The target is the ribonuclease P protein component from Parcubacteria group bacterium ADurb.Bin016.

Target sequence: MLKKQYHLTKKKDFNRLFKAAETKYYGKLIGVRVVTNGLNYNRFGFIVSRRYCRLATERNLIKRRLASIVKENLCKMVKGYDIVIVVIAPYSLLKFDDLQQELIKAWKKLKLIV

Starting antibody Fv, with heavy and light chains each numbered sequentially: VH: EVQLQQSGPELVKPGASVKMSCKASGYVFTLLEMHWVKQKPGQGLEWIGYISPSDGETKYNEKFKGKATLTSDKSSSTAYMELSSLTSEDSAVYYCARGRLMNYWGQGTLVTVSA VL: DIVMTQSPATLSVTPGDRVSLSCRASQSIEDFLHWYRQKSHESPRLLIKYATELASGIPSRFSGSGSGSDFTLSINSVEPEDVGVYYCQNAYDDTFTFGSGTKLEIK

A model of the two together, with the target as the first chain:
């Protein structure tokens, strides 16, 4: 379980990522937005809309999968960023291994993983 | 730790051009914008523009379009600003500052335009 | 263009005073307002981010308030080291306009 301190929870934090993101990544399954936060650790937000995952149980499952992948890689990541991960593909395409592969690819391309 | 090291002072003649540098270290250069700020002696801060090193996109304050040109080099983690057609109004200290928060600043580059 | 108006232009105080510096935007900028202090012969330093959030390493005597178009920087007990020029900065809508500054002096 990704600890609470690493979560973006406030509406204004998400607003900042959508209005002031300095770097973006667009993949087939997910998009990533990044902004500096001025802290010595990263915070993560997960957006899974009804457009892509109609059922609440589906949305919660995908958020848990994304959080698990983040937790596994947290110590390898460069610090000081607010990061939002947005699902942009239907639930049927969001298998754990595929999400993991694409998130790692995104983080390597953004140089968030050393 | 984050550091922005700017190139040294420049003494130049009217009508010439000058190109200054801002070398970044201690963070991922391509993740954040690099901003440039002008300060004339005894005066306030004036935003010039930014460059996004990941794709080379720039945004300029309209006042500086045609005056300033922003570039960067990913391989050396260095941002550059060139000022053209220099006049005495361009005599100032020029700062680079990291990211939209501008939470780290270079030490400044003094440009003096003198006949 | 968003215009940032700071007042007063100069503020002369005695150590220990509580002071407030005003910054007004010509339109709503939400909380996309940052405060900087510049000491003589130094680069500016971020004090307050997003109107109210204290930047890393900044003493707790500094605080920020406001949202929308009216903003205040407060120092609850001024120290001699606080001398300098204080700038507010708009960071809304991909623009980054600075105010004209407030010079803080010790009497």
């Amino acid at each position: 379980m990704l600890k609470k301190q690493y979560h973006l929870t406030k509406k204004k934090d998400f607003n900042r990522l959508f209005k002031a993101a300095e770097t973006k990544y667009y993949g087939k399954l997910i998009g990533v937005r990044v902004v500096t936060n001025g802290l010595n650790y990263n915070r993560f937000g997960f957006i899974v809309s009804r457009r892509y995952c109609r059922l609440a149980t589906e949305r919660n499952l995908i958020k848990r999968r994304l959080a698990s992948i983040v937790k596994e890689n947290l110590c390898k990541m460069v610090k000081g960023y607010d990061i939002v991960i947005v699902v942009i593909a239907p639930y049927s395409l969001l298998k754990f291994d595929d999400l993991q592969q694409e998130l790692i690819k995104a983080w390597k391309k953004l140089k968030l993983i050393v | 730790e984050v550091q922005l090291q700017q190139s040294g002072p420049e003494l130049v003649k009217p009508g010439a051009s000058v190109k200054m540098s801002c070398k970044a270290s201690g963070y991922v250069f391509t993740l954040l914008e690099m901003h440039w700020v002008k300060q004339k002696p005894g005066q306030g801060l004036e935003w010039i523009g930014y460059i996004s090193p990941s794709d080379g996109e720039t945004k300029y304050n309209e006042k500086f379009k045609g005056k300033a040109t922003l570039t960067s080099d990913k391989s050396s983690s260095t941002a550059y600003m060139e000022l053209s057609s220099l006049t005495s109004e361009d005599s100032a200290v020029y700062y680079c500052a990291r990211g939209r928060l501008m939470n780290y600043w270079g030490q400044g580059t003094l440009v003096t335009v003198s006949a | 263009d968003i215009v940032m108006t700071q007042s007063p232009a100069t503020l002369s105080v005695t150590p220990g005073d509580r002071v407030s510096l005003s910054c007004r935007a010509s339109q709503s900028i939400e909380d996309f307002l940052h405060w900087y202090r510049q000491k003589s012969h130094e680069s500016p330093r971020l004090l307050i981010k997003y109107a109210t959030e204290l930047a890393s390493g900044i003493p707790s005597r500094f605080s920020g308030s406001g949202s929308g178009s009216d903003f205040t920087l407060s120092i609850n007990s001024v120290e001699p080291e606080d001398v300098g020029v204080y700038y507010c900065q708009n960071a809304y809508d991909d623009t980054f306009t600075f105010g004209s500054g407030t010079k803080l002096e010790i009497k």

All structures and outcomes here are computed rather than measured, so real binding may differ.

## Round 1: heavy Gly99

Changing heavy Gly99 to Phe makes predicted affinity fall sharply. This CDR-H3 glycine only grazes target Glu22, and with phenylalanine the antibody can no longer be placed on the target with confidence. A bulky ring may simply not fit here. The starting design remains the reference, the best design so far and the basis for the next edit.

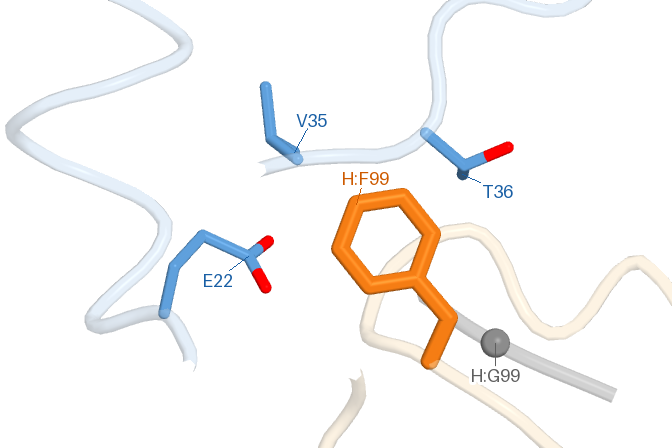
Heavy Gly99 to Phe, with the old residue in gray, the new one in orange, and target Glu22, Val35 and Thr36 in blue. The close-ups each come from a single predicted structure, whose polar contacts are dashed; some don't hold up in repeat predictions, and the text doesn't count them.

## Round 2: heavy Thr30

With heavy Thr30 to Gly, predicted affinity stands far below the reference. The threonine, in CDR-H1, makes only marginal contact with target Thr23 and Lys111, yet the variant yields no reliable complex. Those contacts do not explain so large a loss, though glycine could make the loop too flexible. Thr30 stays.

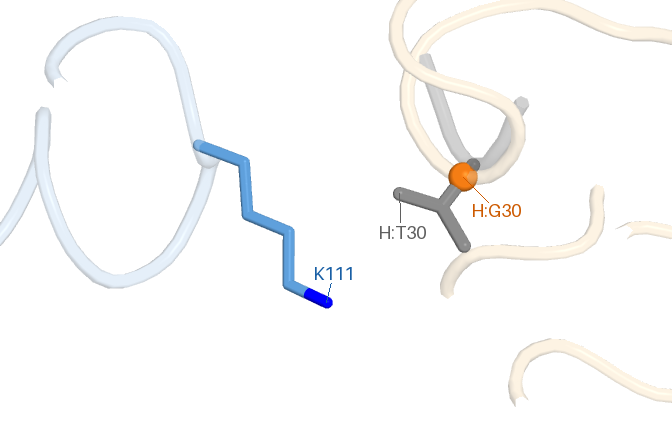
Heavy Thr30 to Gly, shown with target Lys111.

## Round 3: heavy Arg100

When heavy Arg100 to Asn is applied, binding is expected to weaken greatly. This CDR-H3 arginine lies against target Ala20 and Glu22, and its backbone hydrogen bonds to Glu22. The variant has no dependable binding arrangement to inspect, but asparagine is plausibly too short to cover the same surface. The edit is dropped.

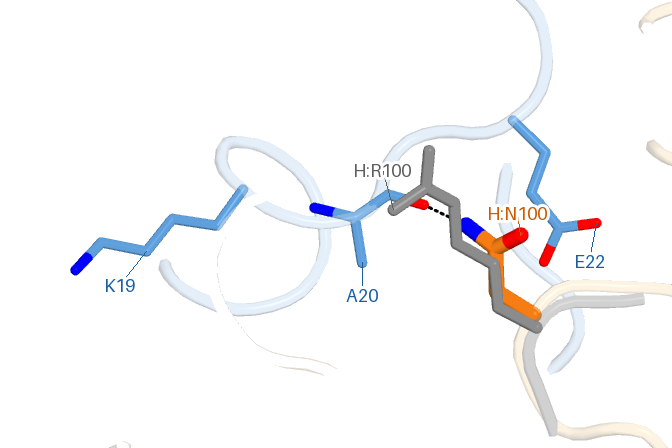
Heavy Arg100 to Asn, shown with target Lys19, Ala20 and Glu22.

## Round 4: heavy Glu33

Heavy Glu33 to Gln is predicted to favor complex formation. In the reference, this CDR-H1 residue hydrogen bonds through its backbone to target Glu22, while the two negative side chains sit close together. Glutamine keeps the bond and nearly the same shape but carries no charge, so the gain probably comes from relieving repulsion. The Gln33 design becomes the reference.

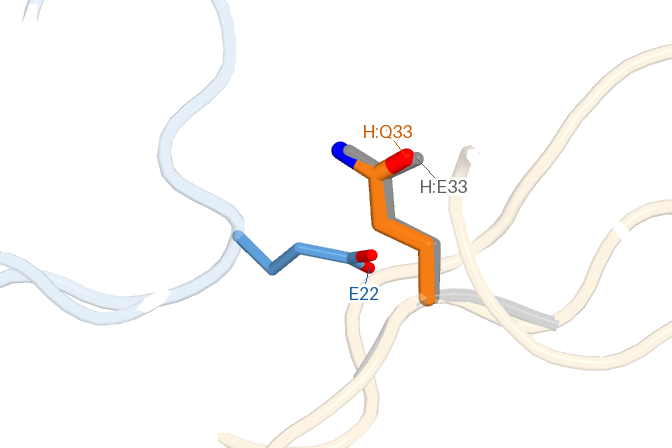
Heavy Glu33 to Gln, beside target Glu22.

## Round 5: light Tyr92

The binder is next modified by light Tyr92 to Gln, and its predicted affinity holds steady. The CDR-L3 tyrosine rests against target Lys19 and hydrogen bonds to it, whereas glutamine makes no lasting contact with the target. A contact that looks useful can apparently contribute little. With no gain, the reference keeps Tyr92.

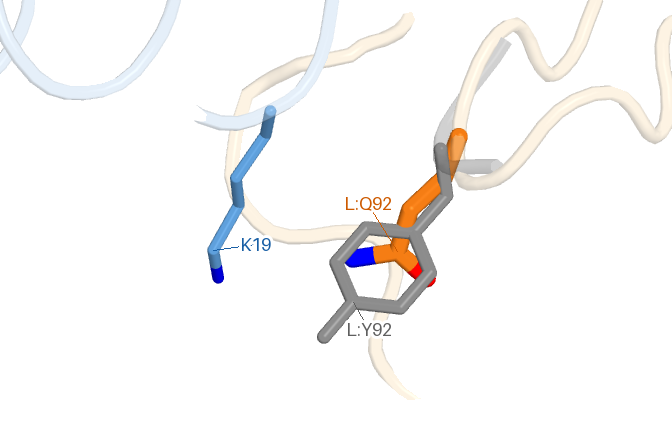
Light Tyr92 to Gln, beside target Lys19.

## Round 6: heavy Leu31

Heavy Leu31 to Thr leaves modelled affinity below the reference. The CDR-H1 leucine nestles against target Tyr81, Leu110 and Leu112 and makes a backbone hydrogen bond to target Thr23. Threonine keeps only Tyr81, to which it adds a hydrogen bond.

Elsewhere, heavy Ser54 gains a bond to target Thr23 and light Phe32 meets target Ala20, while heavy Leu32 leaves target Tyr81 and light Lys49 loses its bond to the backbone of target Asn37. The new polar contacts seem a poor exchange for hydrophobic packing, and Leu31 stays.

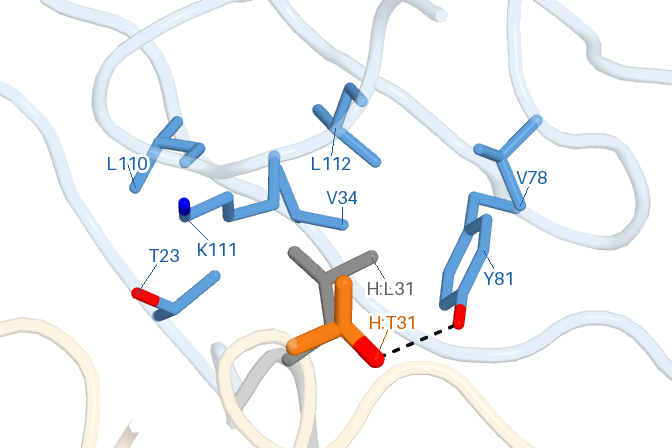
Heavy Leu31 to Thr, among target residues including Thr23, Tyr81, Leu110 and Leu112.

## Round 7: heavy Gly99

Once heavy Gly99 to Ser is applied, binding is predicted to strengthen greatly. Where glycine only brushes target Glu22, the serine hydroxyl hydrogen bonds to it. Light Tyr92 stops packing against target Lys19, a contact that round 5 suggests is dispensable. Unlike phenylalanine, serine seems small enough to fit while offering the carboxylate a partner. The new reference carries heavy Gln33 and Ser99.

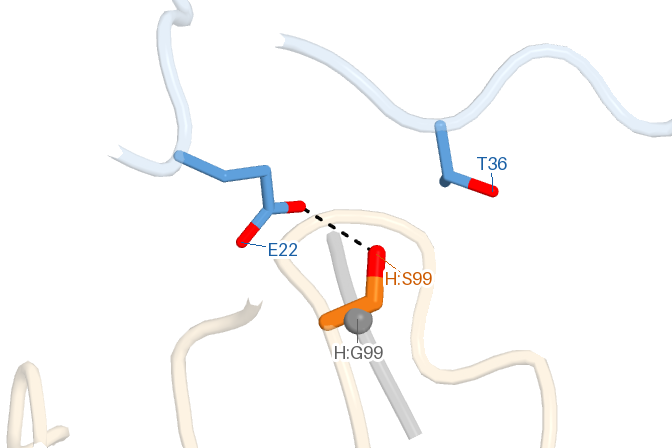
Heavy Gly99 to Ser, shown with target Glu22 and Thr36.

## Round 8: heavy Leu31

Heavy Leu31 to Ile is expected to leave complex formation about the same. Isoleucine loses target Leu110 but still sits against Tyr81 and Leu112. Read alongside the threonine result, this suggests that the patch needs a sizeable hydrophobic side chain and is forgiving about its branching. The reference keeps leucine.

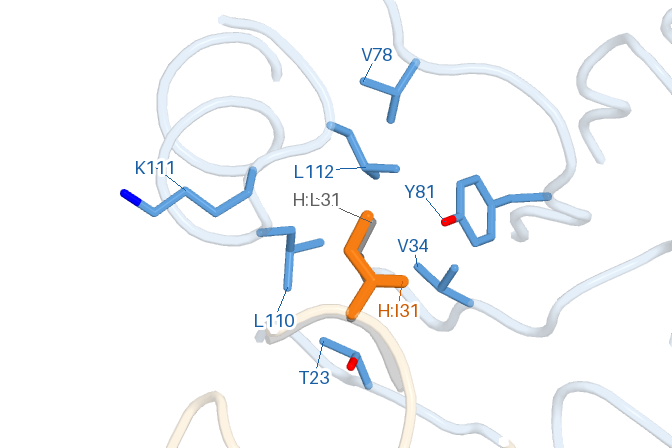
Heavy Leu31 to Ile, among target residues including Tyr81, Leu110 and Leu112.

## Round 9: light Tyr50

The edit is light Tyr50 to Trp, and computed affinity hardly moves. At this CDR-L2 position both rings lie against Arg16, on a target helix. Aromatic rings are good partners for the flat, charged end of arginine, and the larger one finds no additional residue to touch. Tyr50 is retained.

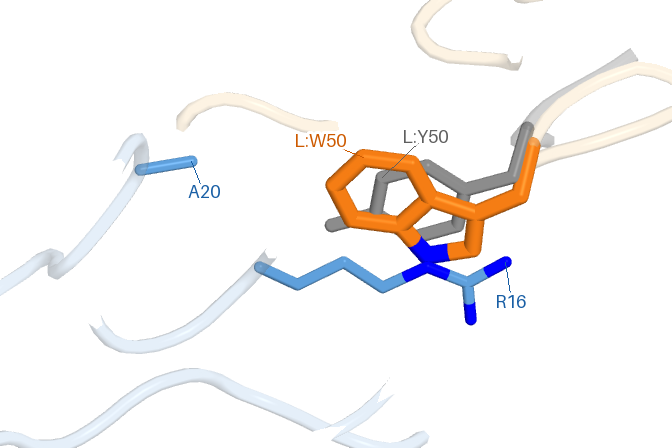
Light Tyr50 to Trp, shown with target Arg16 and Ala20.

## Round 10: heavy Ser52

Heavy Ser52 to Ile roughly retains the predicted affinity of the reference. The CDR-H2 serine skims target Glu22, and isoleucine only skims Glu22 and Thr23. Heavy Gln33 gains packing against target Glu22 and hydrogen bonds to the backbone of Ala21 and Glu22. However, heavy Leu32 loses target Thr36, and light Lys49 loses its bond to target Asn37. These shifts may cancel, and the edit is not kept.

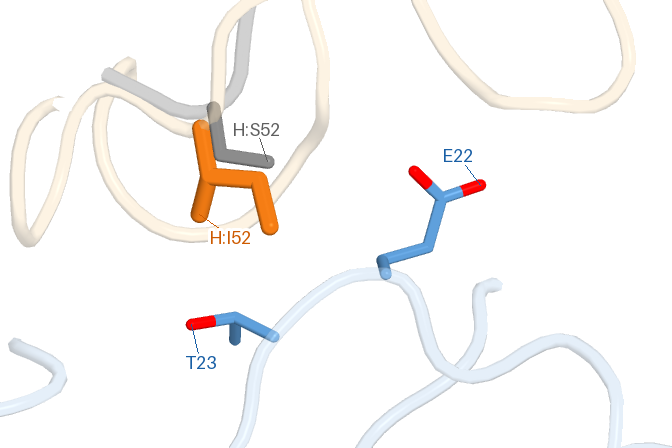
Heavy Ser52 to Ile, near target Glu22 and Thr23.

## Round 11: light Asp31

After light Asp31 to Glu, binding is expected to persist essentially unchanged. The CDR-L1 aspartate forms a salt bridge with target Arg16, while the longer glutamate has only glancing contact with target Lys12 and Arg16. A negative charge near this basic helix may be enough without the exact bridge. The reference stands.

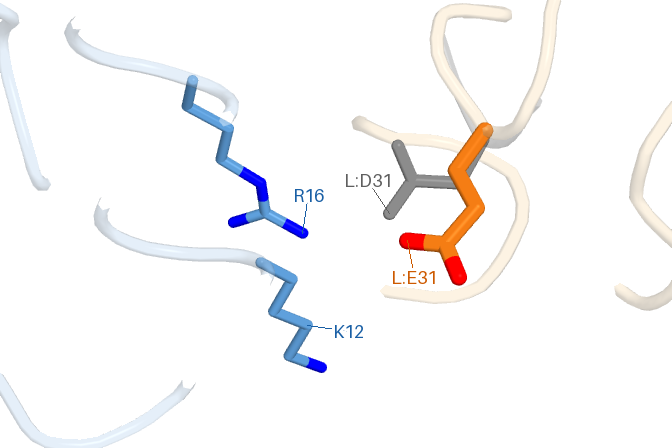
Light Asp31 to Glu, near target Lys12 and Arg16.

## Round 12: heavy Leu101

Heavy Leu101 to Phe is predicted to disfavor complex formation. Both side chains pack against target Thr36 from CDR-H3, so the contacts do not account for the decline. The rigid ring may fit the available space less comfortably. Leu101 stays.

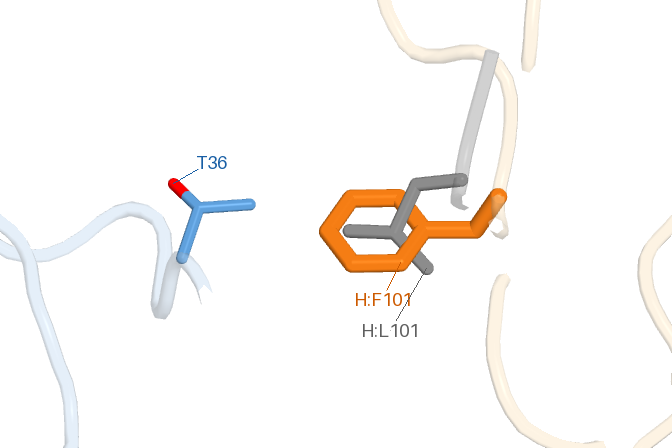
Heavy Leu101 to Phe, beside target Thr36.

## Round 13: heavy Arg100

This round changes heavy Arg100 to Ile, and modelled affinity drops steeply. Isoleucine preserves the packing against target Ala20 and Glu22 and the backbone bond to Glu22, and it also reaches target Val35. Heavy Leu31 and Gln33 gain packing on target Thr23 and Glu22, respectively.

What disappears is polar: the hydrogen bond that arginine makes to the backbone of target Ala20 in the reference, and the one from heavy Ser99 to Glu22. Since asparagine also fares badly, the position probably needs both the length and the hydrogen bonding tip of arginine. Arg100 stays.

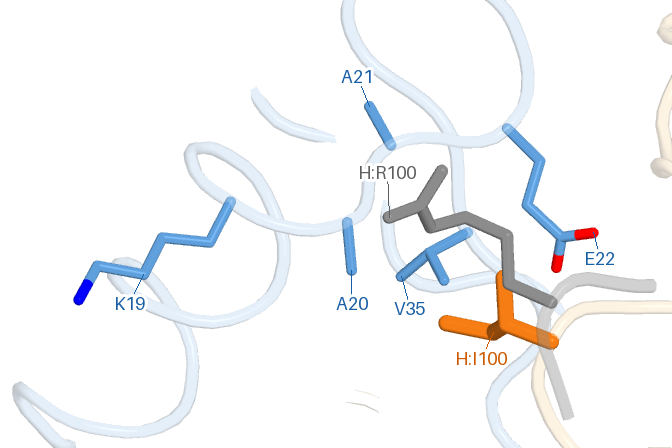
Heavy Arg100 to Ile, shown with target Lys19, Ala20, Ala21, Glu22 and Val35.

## Round 14: heavy Leu32

With heavy Leu32 to Gly, predicted affinity is about level with the reference. The CDR-H1 leucine packs against target Glu22, Thr36 and Tyr81, whereas glycine makes a backbone hydrogen bond to target Thr23. Heavy Leu31 and Gln33 settle against target Thr23 and Glu22, and heavy Arg98 bonds to target Tyr81. These gains appear to offset both the missing side chain and an accompanying loss of the bond from heavy Ser99 to Glu22. The reference keeps Leu32.

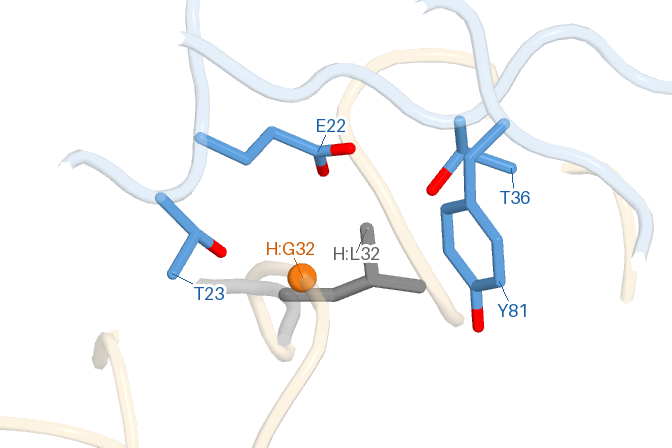
Heavy Leu32 to Gly, shown with target Glu22, Thr23, Thr36 and Tyr81.

## Round 15: heavy Ser99

When heavy Ser99 to Met is applied, binding is predicted to become much weaker. Methionine presses against target Glu22 and Thr36 without the hydrogen bond that serine supplies. Heavy Ser54 gains a bond to target Thr23, but heavy Leu32, heavy Leu101 and light Lys49 lose their respective contacts with target Tyr81, Thr36 and Asn37. As with phenylalanine, bulk here seems to disturb the surrounding interface. Ser99 is kept.

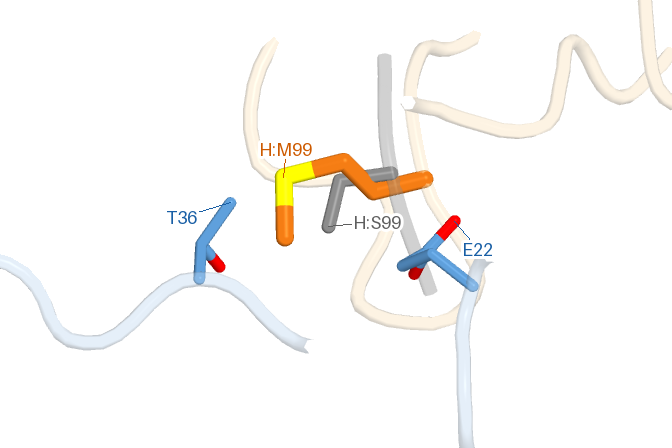
Heavy Ser99 to Met, shown with target Glu22 and Thr36.

## Round 16: light Tyr50

Light Tyr50 to Arg is expected to strongly disfavor complex formation. The new arginine lies against target Arg16 as tyrosine does, but it brings two positive charges together. Because the large, neutral tryptophan is tolerated, repulsion is a likelier cause than size. The edit is discarded.

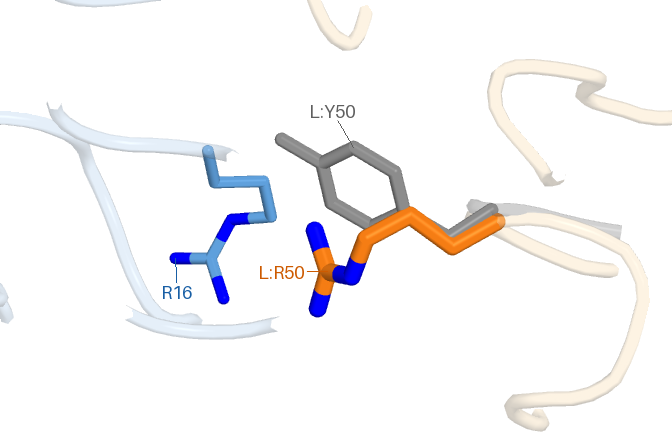
Light Tyr50 to Arg, beside target Arg16.

## What the predictions favor

The best design is the reference from round 7, carrying heavy Glu33 to Gln and heavy Gly99 to Ser. It is predicted to bind far better than the start, with a confidently modelled interface.

Final sequence: VH: EVQLQQSGPELVKPGASVKMSCKASGYVFTLLQMHWVKQKPGQGLEWIGYISPSDGETKYNEKFKGKATLTSDKSSSTAYMELSSLTSEDSAVYYCARSRLMNYWGQGTLVTVSA VL: DIVMTQSPATLSVTPGDRVSLSCRASQSIEDFLHWYRQKSHESPRLLIKYATELASGIPSRFSGSGSGSDFTLSINSVEPEDVGVYYCQNAYDDTFTFGSGTKLEIK

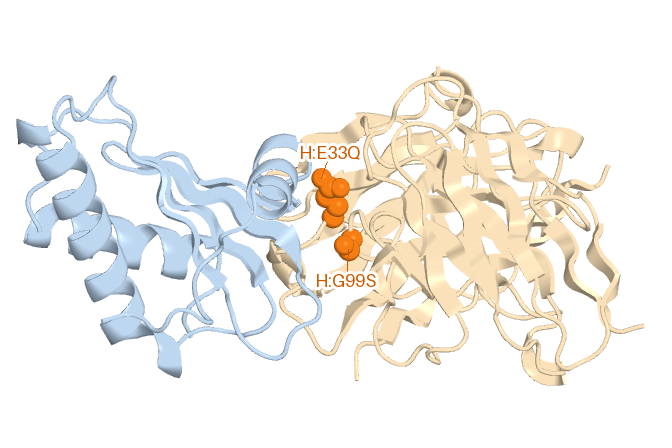
The final complex, with the target in pale blue, the binder in pale orange, and the edited side chains of heavy Gln33 and Ser99 as orange spheres.

Around target Glu22, the predictions favor neutral glutamine at heavy 33, a small hydrogen bond donor at heavy 99, and arginine at heavy 100 reaching the backbone of target Ala20. They prefer leucine or isoleucine at heavy 31 against target Tyr81 and Leu112, and leucine at heavy 101 against target Thr36. Heavy Thr30 is worth preserving despite its slight contact.

The light chain faces the basic target residues Lys12, Arg16 and Lys19 with acidic Glu30, Asp31 and Glu53 and aromatic Phe32 and Tyr50. Of these, only positions 31 and 50 are tested, accepting another acid and another aromatic, respectively. Light 92, heavy 32 and heavy 52 each tolerate the one substitution tried.

The predictions argue against like charges beside target Glu22 or Arg16, bulk at heavy 99, phenylalanine at heavy 101, glycine at heavy 30, a small polar residue at heavy 31, and shorter replacements for heavy Arg100.